Client: The target is a tail assembly chaperone from unclassified Caudoviricetes, possibly a single domain of it: MKRKLWVLFIMNEADAEPIPVVIRPFTRFEMRRMEQHVKLLEGVGVPARFDPVREEVVDSWTAIA

The starting nanobody, numbered sequentially like the target: QVQLQESGGGLVQAGGSLRLSCAASGSSGTLLGMGWYRQAPGKQRELVAHSNSFGQTLYADSVKGRFTISRDNAKNTVYLQMNSLKPEDTAVYYCNALYEYSPGDLGNYWGQGTQVTVSS

Modelled complex:
Amino acid sequence: MKRKLWVLFIMNEADAEPIPVVIRPFTRFEMRRMEQHVKLLEGVGVPARFDPVREEVVDSWTAIA
Amino acid sequence: QVQLQESGGGLVQAGGSLRLSCAASGSSGTLLGMGWYRQAPGKQRELVAHSNSFGQTLYADSVKGRFTISRDNAKNTVYLQMNSLKPEDTAVYYCNALYEYSPGDLGNYWGQGTQVTVSS
Repeated sequence: MKRKLWVLFIMNEADAEPIPVVIRPFTRFEMRRMEQHVKLLEGVGVPARFDPVREEVVDSWTAIA
Repeated sequence: QVQLQESGGGLVQAGGSLRLSCAASGSSGTLLGMGWYRQAPGKQRELVAHSNSFGQTLYADSVKGRFTISRDNAKNTVYLQMNSLKPEDTAVYYCNALYEYSPGDLGNYWGQGTQVTVSS
């Protein structure tokens, strides 16, 4: 069964071209902590998102390295 | 813990160039990425550029084509080459580093800021 990977993205001001900064299969506890981090980052002027992504999509991002 | 040391700011005429540097030290975590943000008086801090650990870069639309972010991974140092500077680029520029110490345990660190002033 393919797993979901959760990704923290950093956003530009236009919200159009986010980039990933951390990718992993977070547990529910870790996901709650990550959601709190998103709020803290936004509060200091770092727009961010924390969203699930299917593993095959993530593989296309990291295959180059 | 993590200390960010910025350098390279100053006063420059429009059309000129500056190169900012920022070195990170003192971390036991995994560096997720480094970047530059700026804040002009009366405005919110905004992204200028970010370099992640996957070799990808992100720029604010207002600086694309003029600014280039780069890294020296051996020195944990990030650079911002700023060309074709405009008075609108005047701001305090802050280095930023994101670390992960364990899953879900992040550190977000800022330098003290360096003033960039672009005169016409």

Consultant: Every structure and outcome here comes from prediction, and no binding has been measured.

Client: Is there any binding benefit from F54L/P103W/G104D?

Consultant: None. It's a large predicted liability. In the starting binder, CDR2 residue F54 rests on target P20, I23 and T62. In CDR3, P103 lies against target R24, F26 and E30, while the backbones of P103 and G104 hydrogen-bond to target R33 and H37, respectively. The variant has no reliable pose, so the starting design remains the current lead.

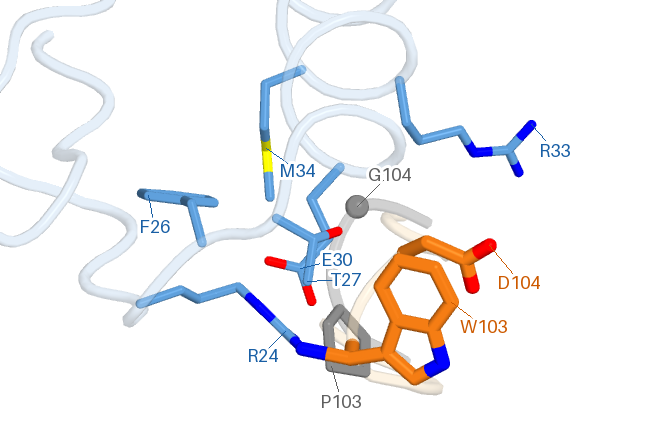
P103W/G104D near target R24, F26 and R33, with old side chains gray, new ones orange and target residues blue. In every panel, a dashed line is a polar contact in that particular model; the text goes by what most predictions agree on, which may be fewer bonds.

Client: Tell me whether F54Y/L106Y affects binding.

Consultant: It seems to: predicted binding weakens sharply. L106 in CDR3 sits against target M34 and H37, with a backbone hydrogen bond to H37. The variant cannot be placed confidently. Both tyrosines add bulk and a hydroxyl, which these largely nonpolar contacts may not accommodate.

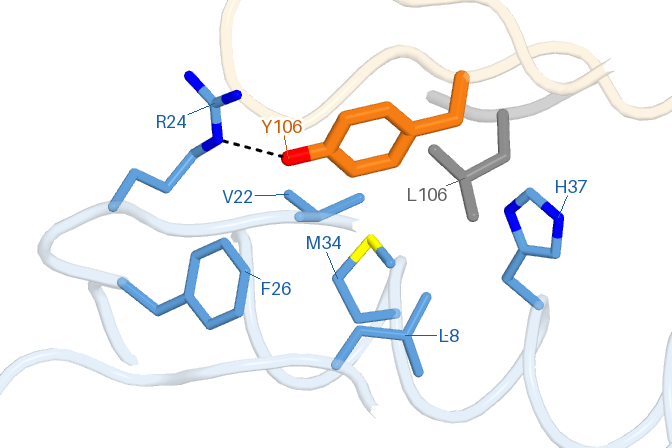
L106Y near target M34 and H37.

Client: How should E100V/G104W rank against the current lead?

Consultant: Far below it in predicted binding, with no dependable pose. Valine cannot keep the salt bridge from CDR3 residue E100 to target R24, and tryptophan may crowd the loop where glycine approaches target H37.

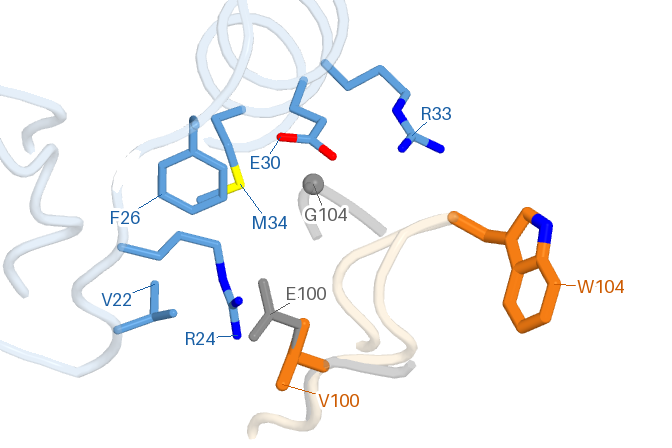
E100V/G104W laid onto the earlier pose, near target R24 and R33.

Client: L58Y/G104Y/D105V would impair recognition of the target. True?

Consultant: True, predicted recognition suffers badly. L58 in CDR2 spreads across target I10, M11, N12, E17 and I19, whereas D105 only grazes target R33 and H37. The two larger rings might not fit, but without a trustworthy pose that is a guess.

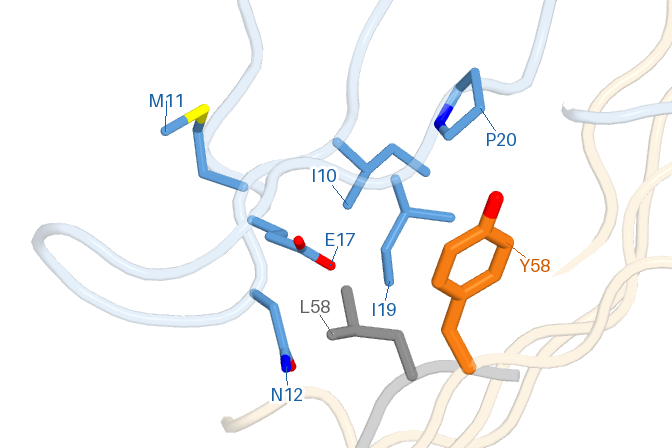
L58Y near target I10, N12 and I19.

Client: Does T57I/D105E/N108Y bring any benefit?

Consultant: None; it's a predicted liability. The longer E105 forms a salt bridge with target R33, and Y108 lies on target L41 as N108 did. I57 loses threonine's faint contact with target I19. Target V21 gains binder L98 but loses L32 and H50, which may offset the new charge pair.

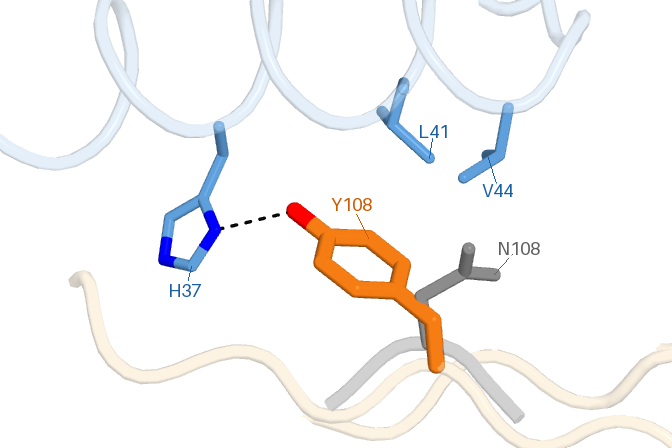
N108Y near target H37, L41 and V44.

Client: Tell me whether F54L/L58N/G104T changes binding.

Consultant: It appears to: modelled binding drops steeply, and no clear pose emerges. CDR2 gives up an aromatic ring and swaps a leucine for a polar amide, while CDR3 loses glycine's flexibility. Any of these could contribute.

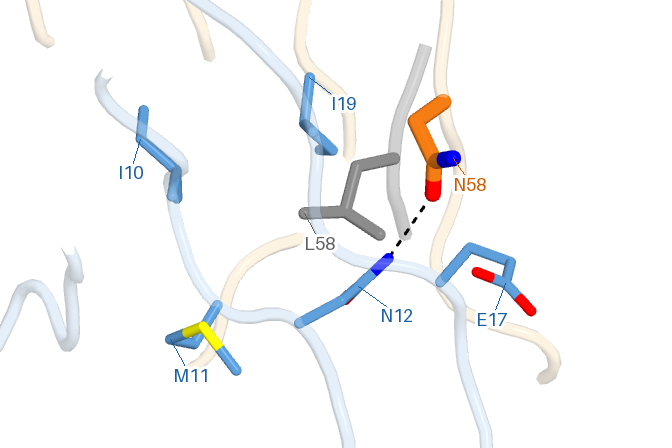
L58N near target I10, N12 and I19.

Client: Where should G104D/N108A rank?

Consultant: Above the current lead in predicted binding, so it takes over. D104 settles against target R33 and forms a salt bridge, a plausible source of the gain. P103 now also leans on R33 and takes up the backbone hydrogen bond to target H37, while binder Q56 reaches target W61. A108 only skims target L41, V44 and V46; binder L32 and H50 leave target V21, and Y37 leaves V46. G104D also appears in the first step, so its value may depend on the accompanying mutations.

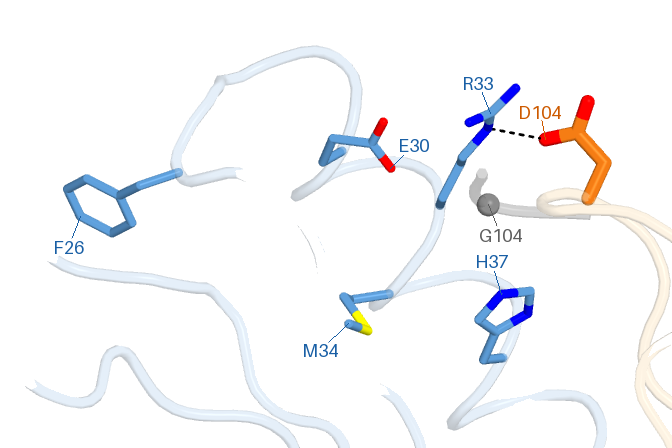
G104D near target E30, R33 and H37.

Client: F54L/N96D/L106F would impair recognition. True?

Consultant: True, and severely, by prediction. F54 loses its ring, while L106 is replaced by a bulkier one where it meets target H37. N96 in CDR3, at the fringe of target V46, becomes charged beside a hydrophobic residue. No firm pose is available to separate these effects.

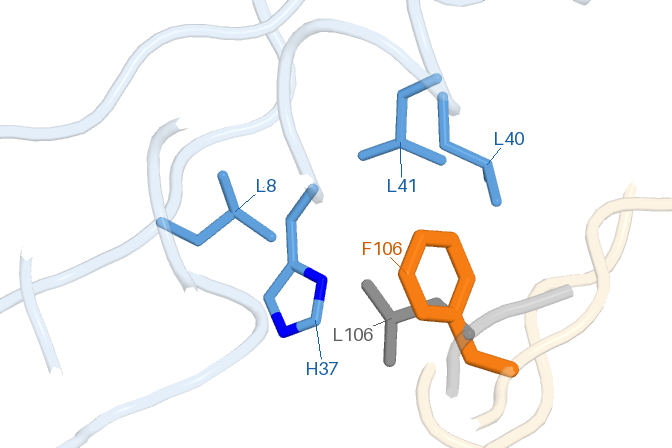
L106F laid onto the earlier pose, near target H37, L40 and L41.

Client: Any benefit from L32F/P103D/L106V?

Consultant: None. The predicted cost is heavy, and the placement is uncertain. In the current lead, CDR1 residue L32 contacts target V22, L106 meets H37, and P103 lies against R24 and R33. Aspartate might seem suited to those arginines, but proline's rigidity may matter more.

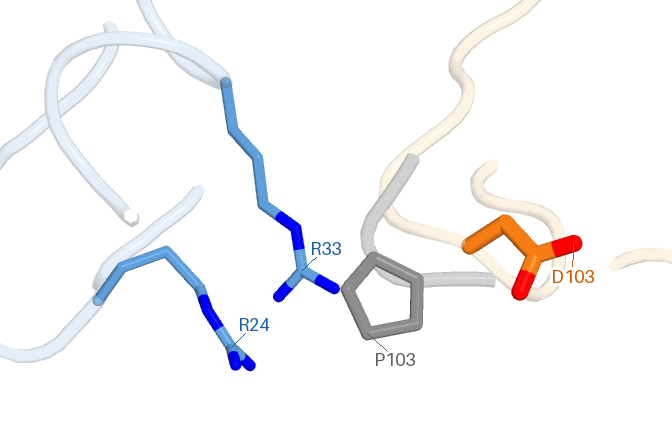
P103D laid onto the earlier pose, near target R24 and R33.

Client: Tell me whether F54V/P103W/L106V affects binding.

Consultant: It seems to: expected binding is much weaker, with no settled pose. The valines offer less surface to target I23 and H37, and tryptophan puts a large ring where compact proline meets the target's arginines.

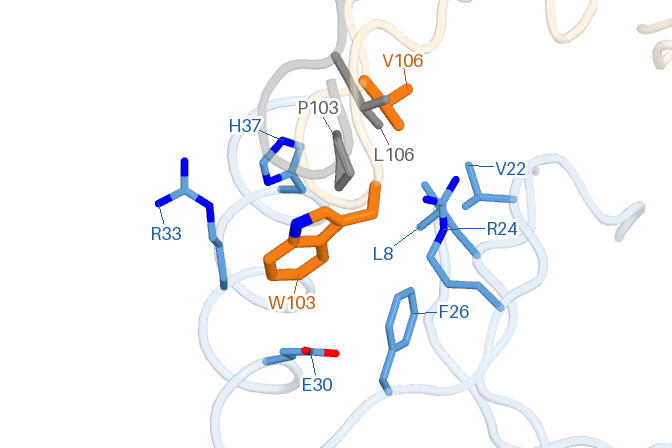
P103W/L106V near target R24, R33 and H37.

Client: How should F54D/L98R/D104L rank?

Consultant: Far below the current lead in the predictions, which give no convincing pose. Charges replace F54, beside target I23, and CDR3 residue L98, on target I10. Meanwhile, leucine cannot keep D104's salt bridge to target R33. All three look like chemical mismatches.

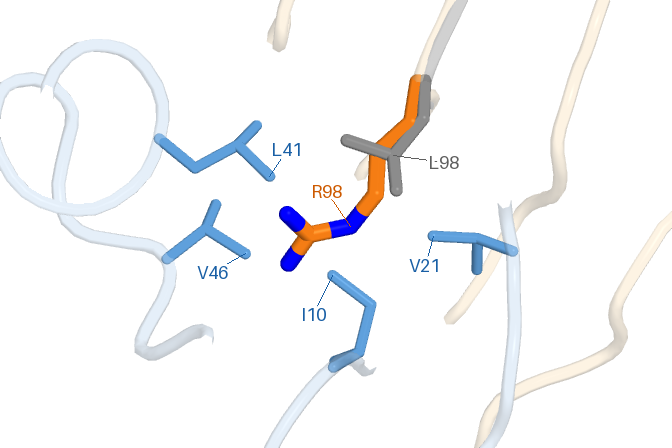
L98R laid onto the earlier pose, near target I10, V21 and L41.

Client: N96D/P103T/D105S would impair recognition. True?

Consultant: True, predicted recognition is greatly impaired. T103 only brushes target R24, losing proline's contact with R33 and the backbone bond to H37. D96 drifts from target V46, while S105 stays marginal at H37. Binder L98 shifts from target I10 to V21, H50 picks up I10, and L106 reaches L41. These gains apparently cannot make up for the loosened CDR3.

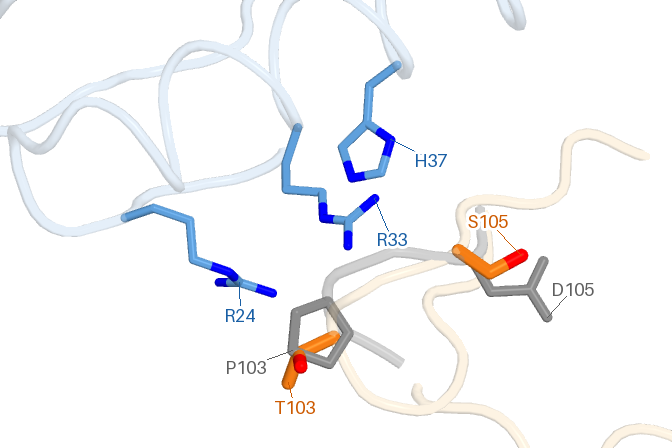
P103T/D105S near target R24, R33 and H37.

Client: Is there any benefit from N52Y/F54L/P103A?

Consultant: None; it's a major predicted liability, and the binder sits differently. N52 in CDR2 normally rests on target I19 and hydrogen-bonds to the backbone of P20. Y52 instead meets target V21, V22 and H37, hydrogen-bonding to the last. L54 runs along target P20 to I23 with a backbone bond to V21, and A103 hardly reaches target E30. The new contacts seem a poor trade for the original arrangement.

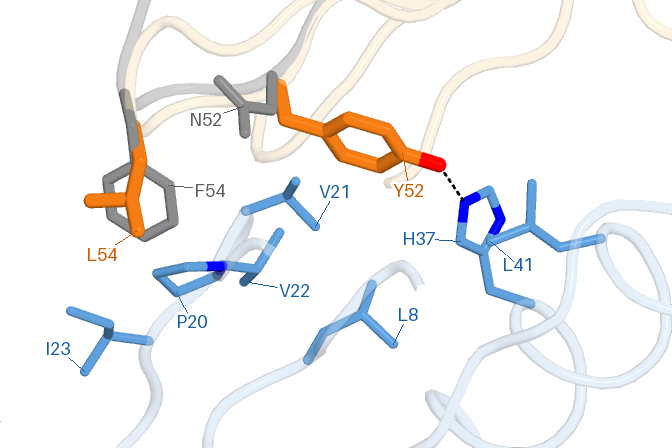
N52Y/F54L near target V21, I23 and H37, with the old binder laid onto the new pose.

Client: Tell me whether H50F/T57V/L98I affects binding.

Consultant: It seems to: predicted binding improves, making this the current lead. H50 in CDR2 contacts just target I19, whereas F50 covers I10, I19 and V21. I98 keeps target I10 and adds L41, while V57 remains peripheral to I19. Fuller nonpolar coverage of these hydrophobic residues is the likely reason, though no mutation is isolated.

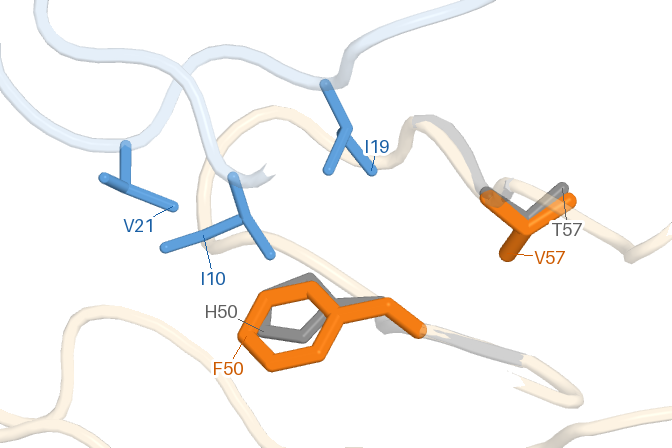
H50F/T57V near target I10, I19 and V21.

Client: How should Q56L/L58G/Y59E rank?

Consultant: Above the current lead in predicted binding, and it is carried forward. All three lie in CDR2. L56 keeps glutamine's contacts with target P20 and W61, now with a nonpolar side chain, but loses I19. G58 gives up leucine's packing on target E17, P18 and I19. E59 makes a backbone hydrogen bond to target N12, which tyrosine only grazed, and F54 moves from target P20 to W61. Removing bulk may let the loop settle better.

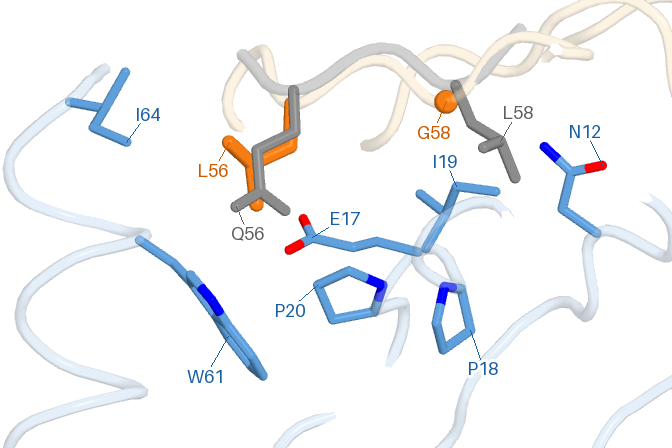
Q56L/L58G near target I19, P20 and W61.

Client: L32I/N96R would impair recognition. True?

Consultant: True, the predicted damage is large, with no reliable pose. In the current lead, L32 only skims target V21 and V22, and N96 does the same at V46. Such light contacts don't explain the result, though a long, charged arginine might fit poorly there.

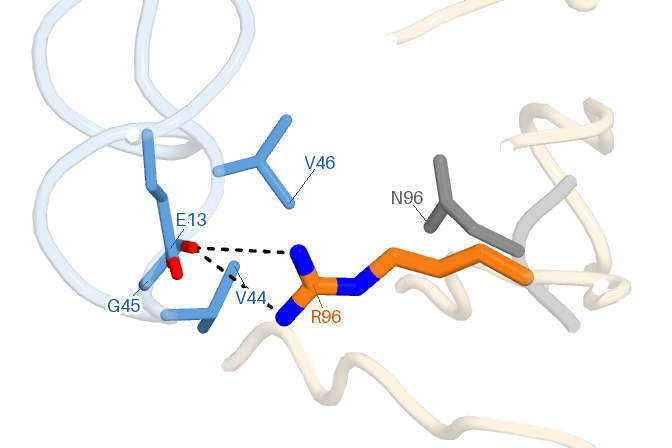
N96R near target V44, G45 and V46.

Client: Any benefit from G58V/E59Y/D104A?

Consultant: None; binding is predicted to weaken. V58 and L56 gain packing on target I19, and F54 regains P20, but Y59 loses the bond to target N12. A104 trades the salt bridge with target R33 for a backbone bond to H37, and P103 stops leaning on R33. The lost polar contacts may outweigh the extra packing.

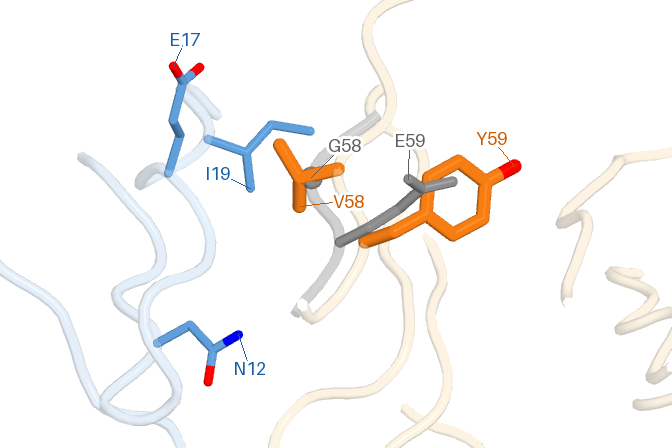
G58V/E59Y near target N12, E17 and I19.

Client: Tell me whether L32F/F54Y/I98M affects binding.

Consultant: It appears to: computed binding falls a long way. F32 sits more fully on target V21 and V22, but Y54 keeps only I23, losing W61 and T62, and M98 keeps I10 without L41. Binder L47 gains a backbone bond to target N12 as E59 loses its own, and N52 leaves target I19. Improved CDR1 packing apparently cannot cover those losses.

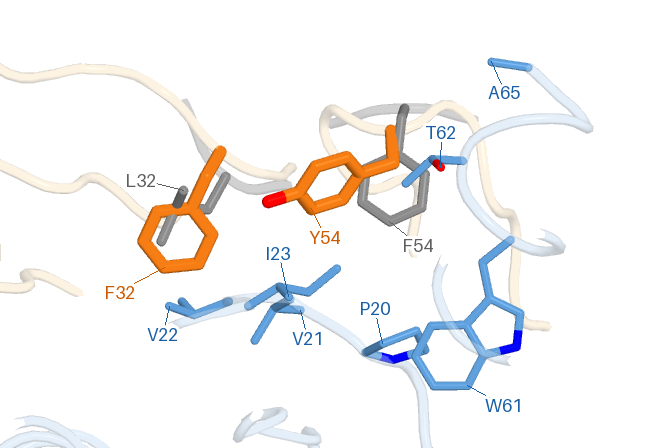
L32F/F54Y near target V21, I23 and W61.

Client: How should P103E/L106V rank?

Consultant: Below the current lead in predicted binding. E103 forms a salt bridge with target R33, but the backbone bonds P103 makes to R33 and H37 disappear. V106 extends from target H37 to L40 and L41. Binder L32, D61 and E100 gain contacts with target V22, D15 and H37, respectively, while N52 loses I19, E59 loses N12 and I98 loses L41. Proline may be holding a loop shape that the wider interface depends on.

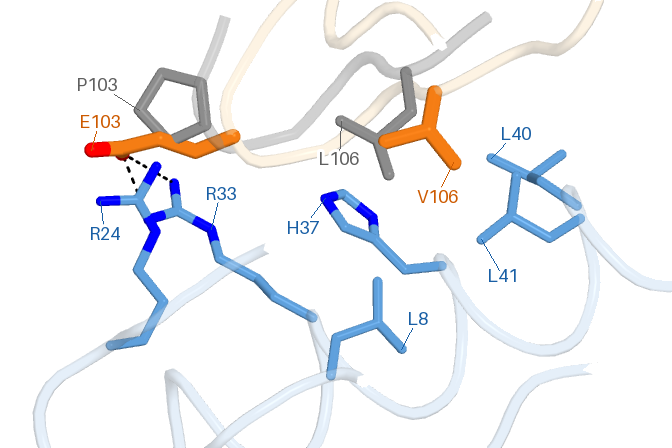
P103E/L106V near target R33, H37 and L41.

Client: Which design comes out best overall?

Consultant: The one carrying H50F/Q56L/T57V/L58G/Y59E/L98I/G104D/N108A. It has a confidently modelled interface and is predicted to bind far better than the starting design.

Its sequence: QVQLQESGGGLVQAGGSLRLSCAASGSSGTLLGMGWYRQAPGKQRELVAFSNSFGLVGEADSVKGRFTISRDNAKNTVYLQMNSLKPEDTAVYYCNAIYEYSPDDLGAYWGQGTQVTVSS

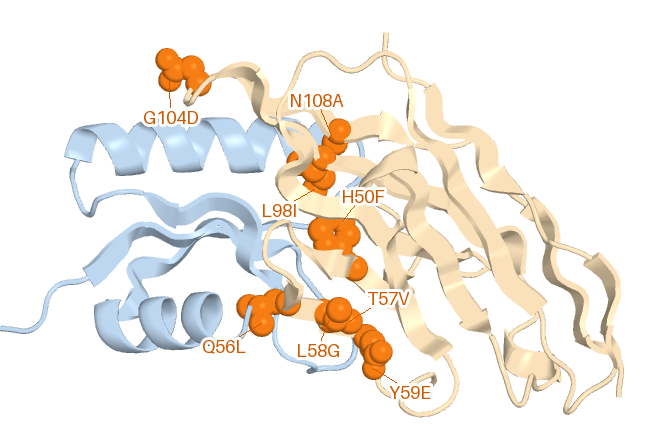
The whole final complex, with the target pale blue, the binder pale orange and side chains that differ from the start as orange spheres.

Client: What does this target want from a binder?

Consultant: The predictions favor nonpolar coverage of its strands and neighboring helices: aromatic F50 over target I10, I19 and V21, branched I98 between I10 and L41, and F54 and L56 around W61. Small, polar N52 bonds to the backbone of target P20, and E59 makes a backbone bond to N12, with glycine tolerated at binder position 58. In the framework, L47 meets target N12, and W110 rests on V46 and bonds to the backbone of V44.

At the target helix bearing R33 and H37, they favor rigid P103 with its backbone bonds, acidic D104 paired with R33, and aliphatic L106 against H37.

They argue against replacing binder F54, P103 or L106, putting large rings at 104, or introducing charge at 96 or 98. Every such variant ranks lower, although each carries other mutations too. Salt bridges to target R33 from binder positions 103 or 105 appear only in variants predicted to be weaker, so a new charge pair seems useful only when the rest of the interface can accommodate it.